Engineer: The target is a bacterial ubiquinol-cytochrome c reductase: MARFLVKTEPDSYFWDDLVRDGGTEWDGVRNHAAAGHLRAMAVGDPVLVYHSGAAKAVVGIARVARAARPDGDGGWVSVALEPVAPLPRQVTLAAMKADPACADMAMIRQSRLSVSPVRDTEWAAVERLAG

The starting antibody Fv, with each chain numbered sequentially, is: VH: EVQLVQSGAEVKKPGASVKVSCKASGYTFTNYPIHWVRQAPGQGLEWIGGIFIRKRITIYRRKFQGRVTMTADTSTSTVYMELSSLRSEDTAVYYCARAQYTGLDYWGQGTLVTVSS VL: DVQVTQSPSSLSASVGDRVTITCRSSQSLRLLGGLYFLSWYLHKPGKAPQLLIYEASNRASGVPDRFSGSGSGTDFTLTISSLQPEDFATYYCMQSINPHLTFGQGTKVEIK

Here is the predicted structure of the unmutated complex.
């Protein structure tokens, strides 16, 4: 089971919007590295939802409900994500940067990357920080 | 009170199609997925697929891919499951159920579909 | 796909007995935040299935205290502390960590 993280901005698509919708098509991704990570997703893979902007925190867990399919022309893809649960305690970017197990996370090293993998050790650290 | 009310029993011949309805009430229809589960005689429960109502996203068990279609009509708060190319093995009671991420909390009364020559 | 296997396939018991049913998953059903994606259902002929336990251990609304769930990771247990006449039924576990839901094969609890 592979693990991923997606970033969204609070004014475009919130965790609350995902919960309200019961699931959504995670489309419109036009970065080649991010699209590659979407293609790597399998049904059931868990996905951390990170709010960028002022919030700068992981707020919830989603999962892949349907694997990648074409998203328009040009070889881009989208996946279906469904919400699983909010984190018991949000995990801030600052807390992740300060934790040696998280400091090298792809989402931190590649700050413009909206879809990134999460290593097993990084996942365990986020879980510990969430309480 | 949450209720899911399904259409009545159907008798079909092999090769035909069946469309079962599931009318929801007592909650915001578009906020919860609906899943379909069946039980053939002498068998356990078997998941068929589900529909995320608001965004019209469907997921199907691989075994049914290509034979099943799930749709929703938000104006009547009704989900439909259509199963085509029916075989005798498709004889079962078909249930709709409302989903949350941790389980299937409310179920319809079931619809018997009998496929016989 | 995630598989779940129940044990036993059937059992005979008397009113008042303590009954234990186990469910074993092919992979961990635990996600970040301590959530467990295993639920238990009761099913009687001619009736819709009824949710008993969600998140491995939480009783659904209206479910009597004699039903309890436990376990974590891959191994889960449904316990009926004192079997009542209405509890003779088939019980199913279901995994929901993968959106392609799968049920155990069922455990039939019969009157002795």
């Amino acid at each position: 089971m592979a693990r991923f993280l997606v970033k969204t901005e609070p004014d475009s698509y919130f965790w609350d919007d995902l919960v309200r919708d019961g699931g959504t098509e995670w489309d419109g991704v036009r970065n080649h590295a991010a699209a590659g990570h979407l293609r790597a997703m399998a049904v059931g893979d868990p996905v951390l939802v990170y709010h960028s902007g002022a919030a700068k925190a992981v707020v919830g867990i989603a999962r892949v409900a349907r694997a990648a399919r074409p998203d328009g022309d040009g070889g881009w893809v989208s996946v279906a994500l469904e919400p699983v649960a909010p984190l018991p305690r949000q995990v801030t970017l600052a807390a992740m940067k300060a934790d040696p197990a998280c400091a090298d996370m792809a989402m931190i090293r590649q700050s413009r990357l909206s879809v990134s993998p999460v290593r097993d050790t990084e996942w365990a650290a986020v879980e510990r920080l969430a309480g | 009170e949450v209720q899911l009310v399904q259409s009545g029993a159907e008798v079909k011949k092999p090769g035909a199609s069946v469309k079962v309805s599931c009318k929801a009430s007592g909650y915001t229809f578009t906020n919860y997925p609906i899943h379909w589960v069946r039980q053939a005689p002498g068998q356990g429960l078997e998941w068929i697929g589900g529909i995320f109502i608001r965004k019209r996203i469907t997921i199907y068990r691989r075994k049914f891919q290509g034979r099943v279609t799930m749709t929703a009509d938000t104006s009547t708060s009704t989900v439909y499951m259509e199963l085509s190319s029916l075989r005798s093995e498709d004889t079962a009671v078909y249930y709709c159920a409302r989903a949350q991420y941790t389980g299937l909390d409310y179920w319809g009364q079931g619809t018997l579909v009998t496929v016989s020559s | 796909d995630v598989q779940v296997t129940q044990s036993p396939s059937s059992l005979s018991a008397s009113v008042g007995d303590r009954v234990t049913i186990t469910c074993r998953s092919s992979q961990s059903l635990r996600l970040l935040g301590g959530l467990y994606f295993l639920s238990w259902y009761l099913h009687k002929p001619g009736k819709a299935p009824q949710l008993l336990i969600y998140e491995a251990s939480n009783r659904a609304s209206g479910v009597p205290d004699r039903f309890s769930g436990s376990g974590s990771g891959t191994d889960f247990t449904l316990t009926i502390s004192s079997l009542q006449p209405e509890d003779f039924a088939t019980y199913y576990c279901m995994q929901s960590i993968n959106p392609h839901l799968t049920f155990g094969q069922g455990t039939k609890v019969e009157i002795k």

All structures and binding effects discussed here are predicted, not measured.

The first step is heavy Y101T + light I97L. What happens?

Analyst: Predicted binding is about the same, so the starting design stays. In CDR-H3, threonine gives up the tyrosine's packing against target V84. Light 97 in CDR-L3 keeps its hydrogen bond to target R63, made through the backbone, which either residue can supply.

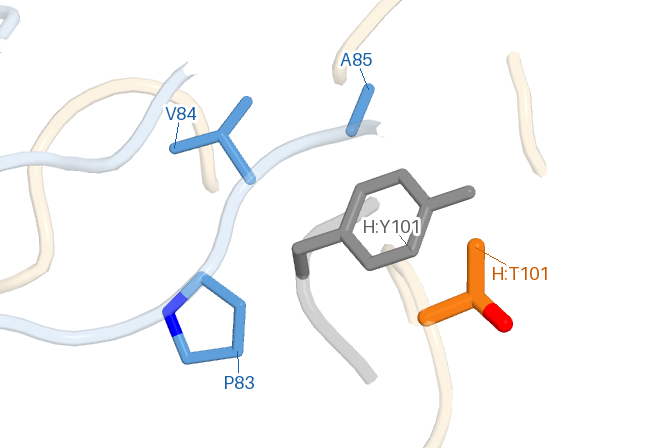
Heavy Y101T beside target P83, V84 and A85, with the old side chain gray, the new one orange and target residues blue. In every panel, a dashed line is a polar contact in that particular model; the description keeps to bonds found in a majority of the models.

Engineer: What about heavy I57R + light P99N?

Analyst: That pair is far less likely to bind, by the model, and is dropped. Heavy I57 in CDR-H2 rests on target T24 and A80, and light P99 in CDR-L3 on target V43, G44, R63 and A65. Polar replacements may spoil that packing, but the variant cannot be placed reliably.

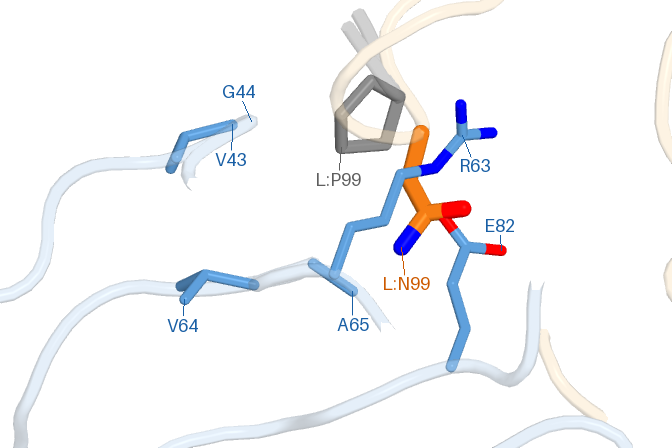
Light P99N near target V43, G44, R63 and A65.

Engineer: And heavy Y101T + light N98T?

Analyst: It is predicted to weaken binding sharply. Light N98 originally hydrogen-bonds to the backbone of target V43, and the variant's pose is too uncertain to interpret. Since heavy Y101T is tolerated in the first step, suspicion falls on light N98T.

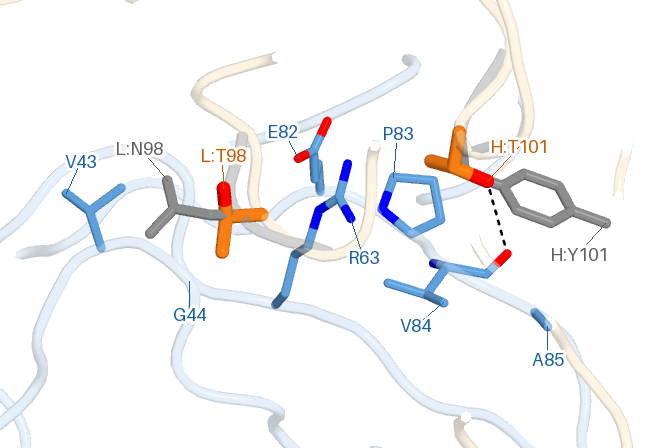
Heavy Y101T + light N98T with target V43, R63 and V84.

Engineer: What does light L32F do alone?

Analyst: It is predicted to strengthen binding and gives the best design so far. This CDR-L1 leucine lies against target I61, L87, W123, V126 and E127. Phenylalanine keeps them all and reaches target A130, so the larger ring probably fills this mostly hydrophobic patch better.

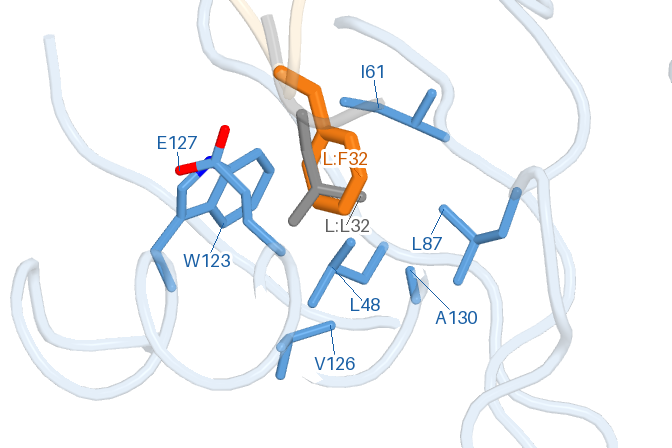
Light L32F among target I61, L87, W123, V126, E127 and A130.

Engineer: Building on that, how does heavy T58P + light F37L fare?

Analyst: By the model it is more likely to bind, and both mutations carry forward. Heavy 58 loses a faint touch on target R66, while light 37 still meets target V84 as leucine. Heavy P33 gains contact with target G22, and heavy I57 leaves target A80. Proline may stiffen CDR-H2, though either mutation could be responsible.

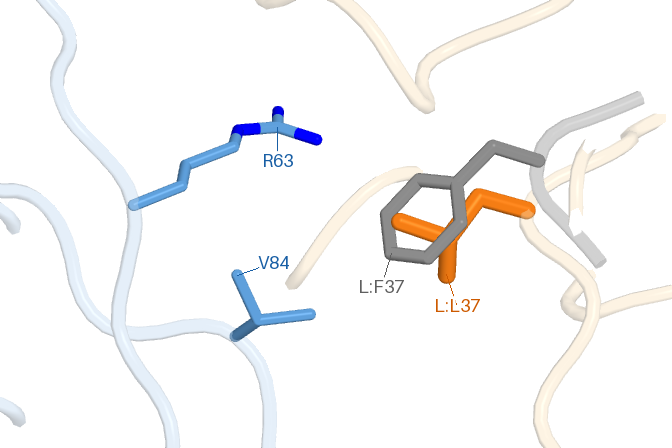
Light F37L beside target R63 and V84.

Engineer: What comes of heavy K55Y + light N98F?

Analyst: Modelled binding is much weaker, so neither is kept. Tyrosine cannot reproduce heavy K55's salt bridge to target D21, and phenylalanine adds bulk where light N98 now only grazes target V43, G44 and R63. Either could hurt, but there is no dependable pose to judge from.

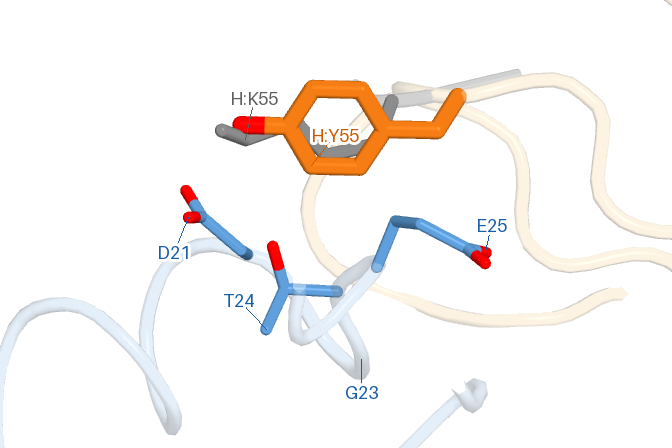
Heavy K55Y near target D21, G23, T24 and E25.

Engineer: And light P99A by itself?

Analyst: This mutation is predicted to weaken binding. Alanine retains target A65 but loses target V43, G44 and R63. The proline ring apparently covers a surface that a methyl group cannot, and it may also hold the loop in shape.

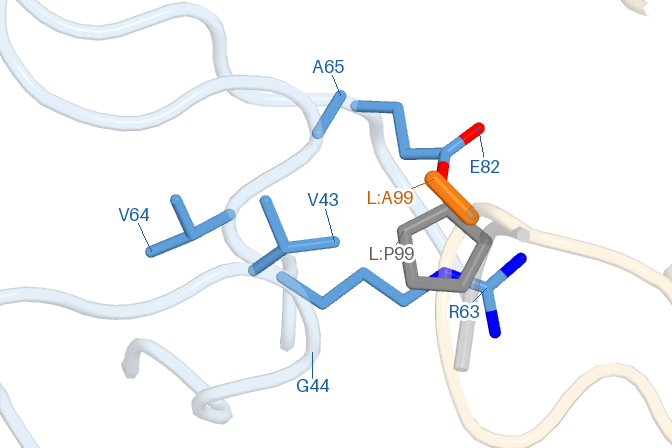
Light P99A with target V43, G44, R63 and A65.

Engineer: How about heavy P33L + light N98D?

Analyst: The model makes it far less likely to bind. In CDR-H1, proline's packing on target G22 gives way to a leucine that just brushes target G22 and E82. Light D98 hardly reaches target V43 and adds a charge with no salt bridge. Their separate effects are unclear.

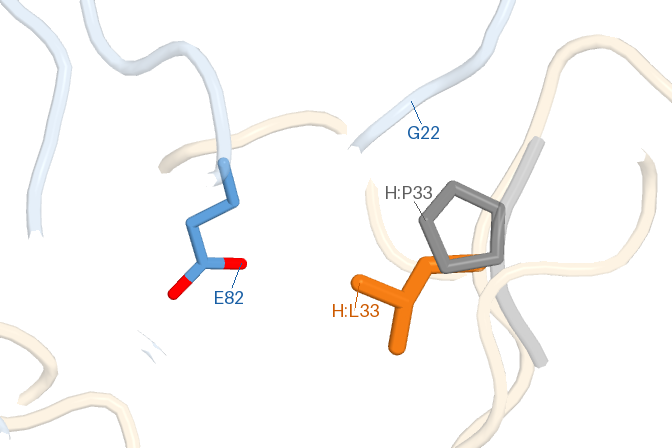
Heavy P33L beside target G22 and E82.

Engineer: What follows from heavy N31Y + heavy K55S?

Analyst: Predicted binding weakens, leaving the best design so far unchanged. Heavy 31 goes from skimming target V19, R20 and G22 to lying against target R20. Heavy S55 hydrogen-bonds to the backbone of target G23, but the lysine's salt bridge to target D21 is gone. That loss plausibly outweighs the gains.

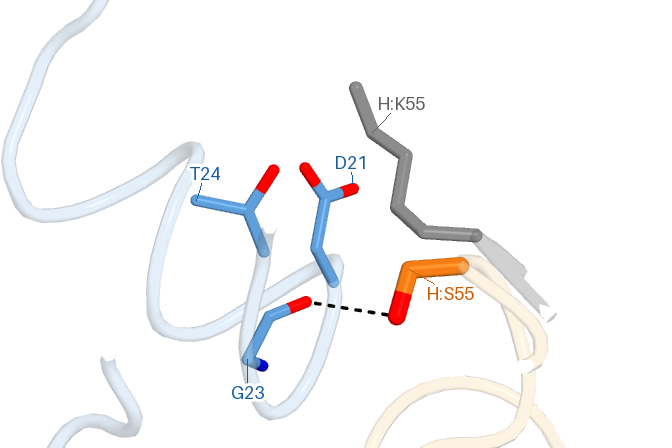
Heavy K55S near target D21, G23 and T24.

Engineer: And heavy I59M + light R30H?

Analyst: It is about as likely to bind, by the model, and is not adopted. Methionine loosens heavy 59's packing on target A65 and R66, and histidine gives up light R30's salt bridge to target E127. That bridge may be worth little, as is common for ion pairs exposed to water.

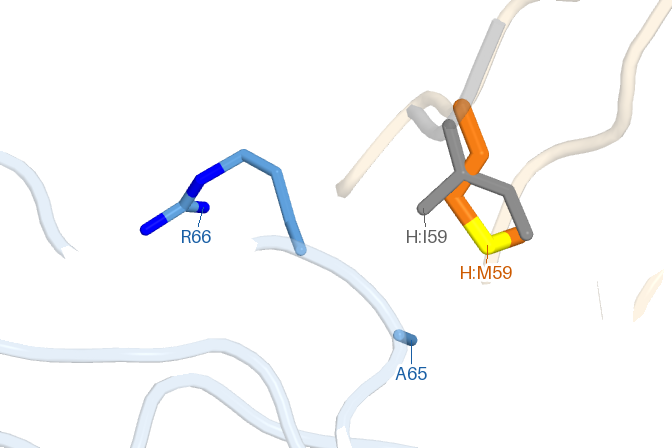
Heavy I59M beside target A65 and R66.

Engineer: What does heavy T102Q do?

Analyst: Expected binding hardly changes, and threonine stays. Both side chains only graze target V84, so the longer polar group seems to find no new partner from this CDR-H3 position.

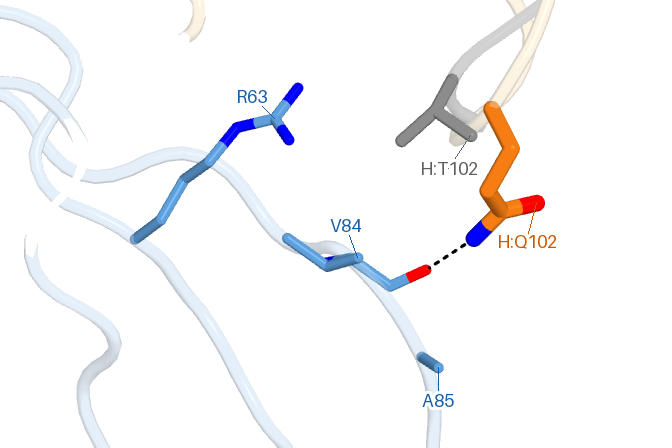
Heavy T102Q with target R63, V84 and A85.

Engineer: How does heavy N31I + light L37K compare?

Analyst: By the model, it is less likely to bind than the best design so far. Heavy I31 gains packing on target R20 and a backbone hydrogen bond with target G22. Light K37 still touches target V84, but puts a charge against a hydrophobic residue. That may be the cost, along with light L31 and F32 losing target P46 and L48, respectively.

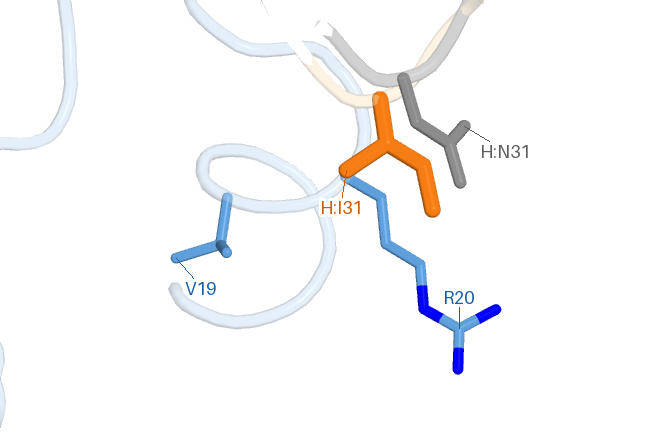
Heavy N31I near target V19 and R20.

Engineer: What about heavy G103R + light G34N?

Analyst: This step is predicted to strengthen binding, and both mutations are kept. Neither position holds a steady target contact before or after, so direct contacts do not explain it. Elsewhere, heavy Y101 gains target A85 and P86, and light I97's backbone regains its hydrogen bond to target R63. Replacing flexible glycines might settle CDR-H3 and CDR-L1.

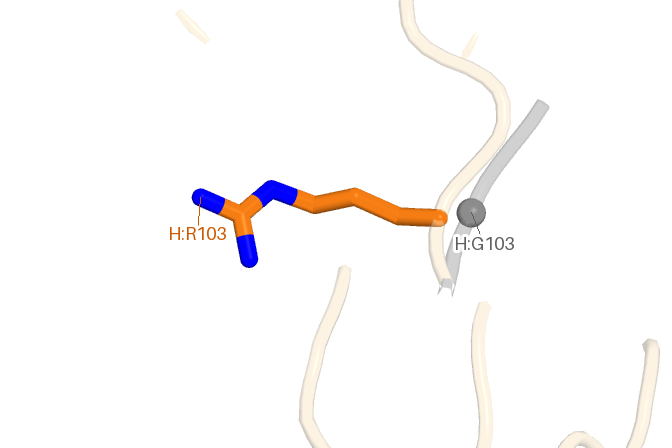
Heavy G103R, with no target residue near enough to draw.

Engineer: And heavy R54W + light P99L?

Analyst: Binding is predicted to weaken greatly, so the pair is discarded. Heavy R54 forms a salt bridge with target D21, despite the like charge of target R20 nearby. Tryptophan instead lies on target G23, T24, E25 and A80, while heavy P33 and F52 lose target G22. Light L99 loses target G44. Both mutations could contribute.

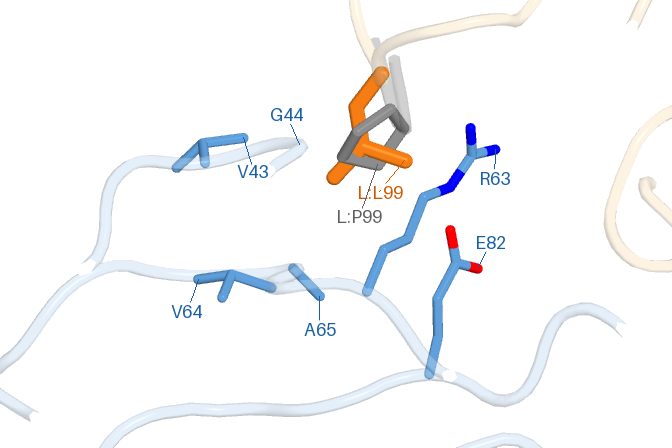
Light P99L among target V43, G44, R63 and A65.

Engineer: Which design comes out best overall?

Analyst: The one carrying heavy T58P + G103R and light L32F + G34N + F37L, which by the model is far more likely to bind than the start. Its sequence is: VH: EVQLVQSGAEVKKPGASVKVSCKASGYTFTNYPIHWVRQAPGQGLEWIGGIFIRKRIPIYRRKFQGRVTMTADTSTSTVYMELSSLRSEDTAVYYCARAQYTRLDYWGQGTLVTVSS VL: DVQVTQSPSSLSASVGDRVTITCRSSQSLRLFGNLYLLSWYLHKPGKAPQLLIYEASNRASGVPDRFSGSGSGTDFTLTISSLQPEDFATYYCMQSINPHLTFGQGTKVEIK

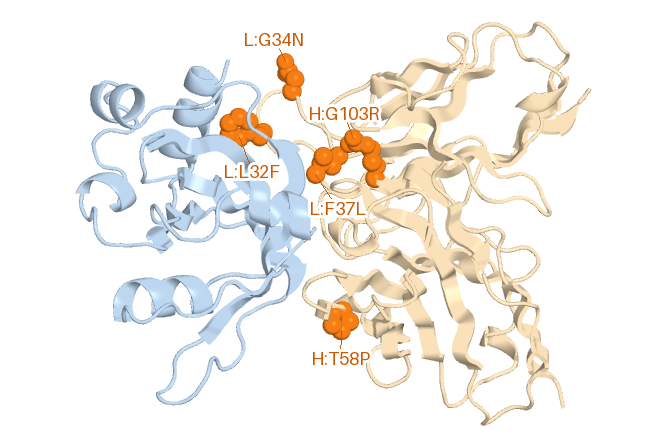
The final complex, with the target pale blue, the binder pale orange and side chains that differ from the start as orange spheres.

Engineer: What does this target want from a binder?

Analyst: The predictions most clearly favor an aromatic ring at light 32 for the hydrophobic patch around target W123, and proline at light 99 against target V43, G44, R63 and A65. Paired mutations suggest positive side chains at heavy 54 and 55 for target D21, proline at heavy 33, and nonpolar residues at heavy 57 and light 37. They also favor the combination of arginine at heavy 103 and asparagine at light 34 over glycines.

They argue against trimming light P99, giving up the salt bridges to target D21, or putting a charge at light 37 beside target V84. Light N98 is best left alone too, since every replacement comes with much weaker predicted binding, though always alongside another mutation.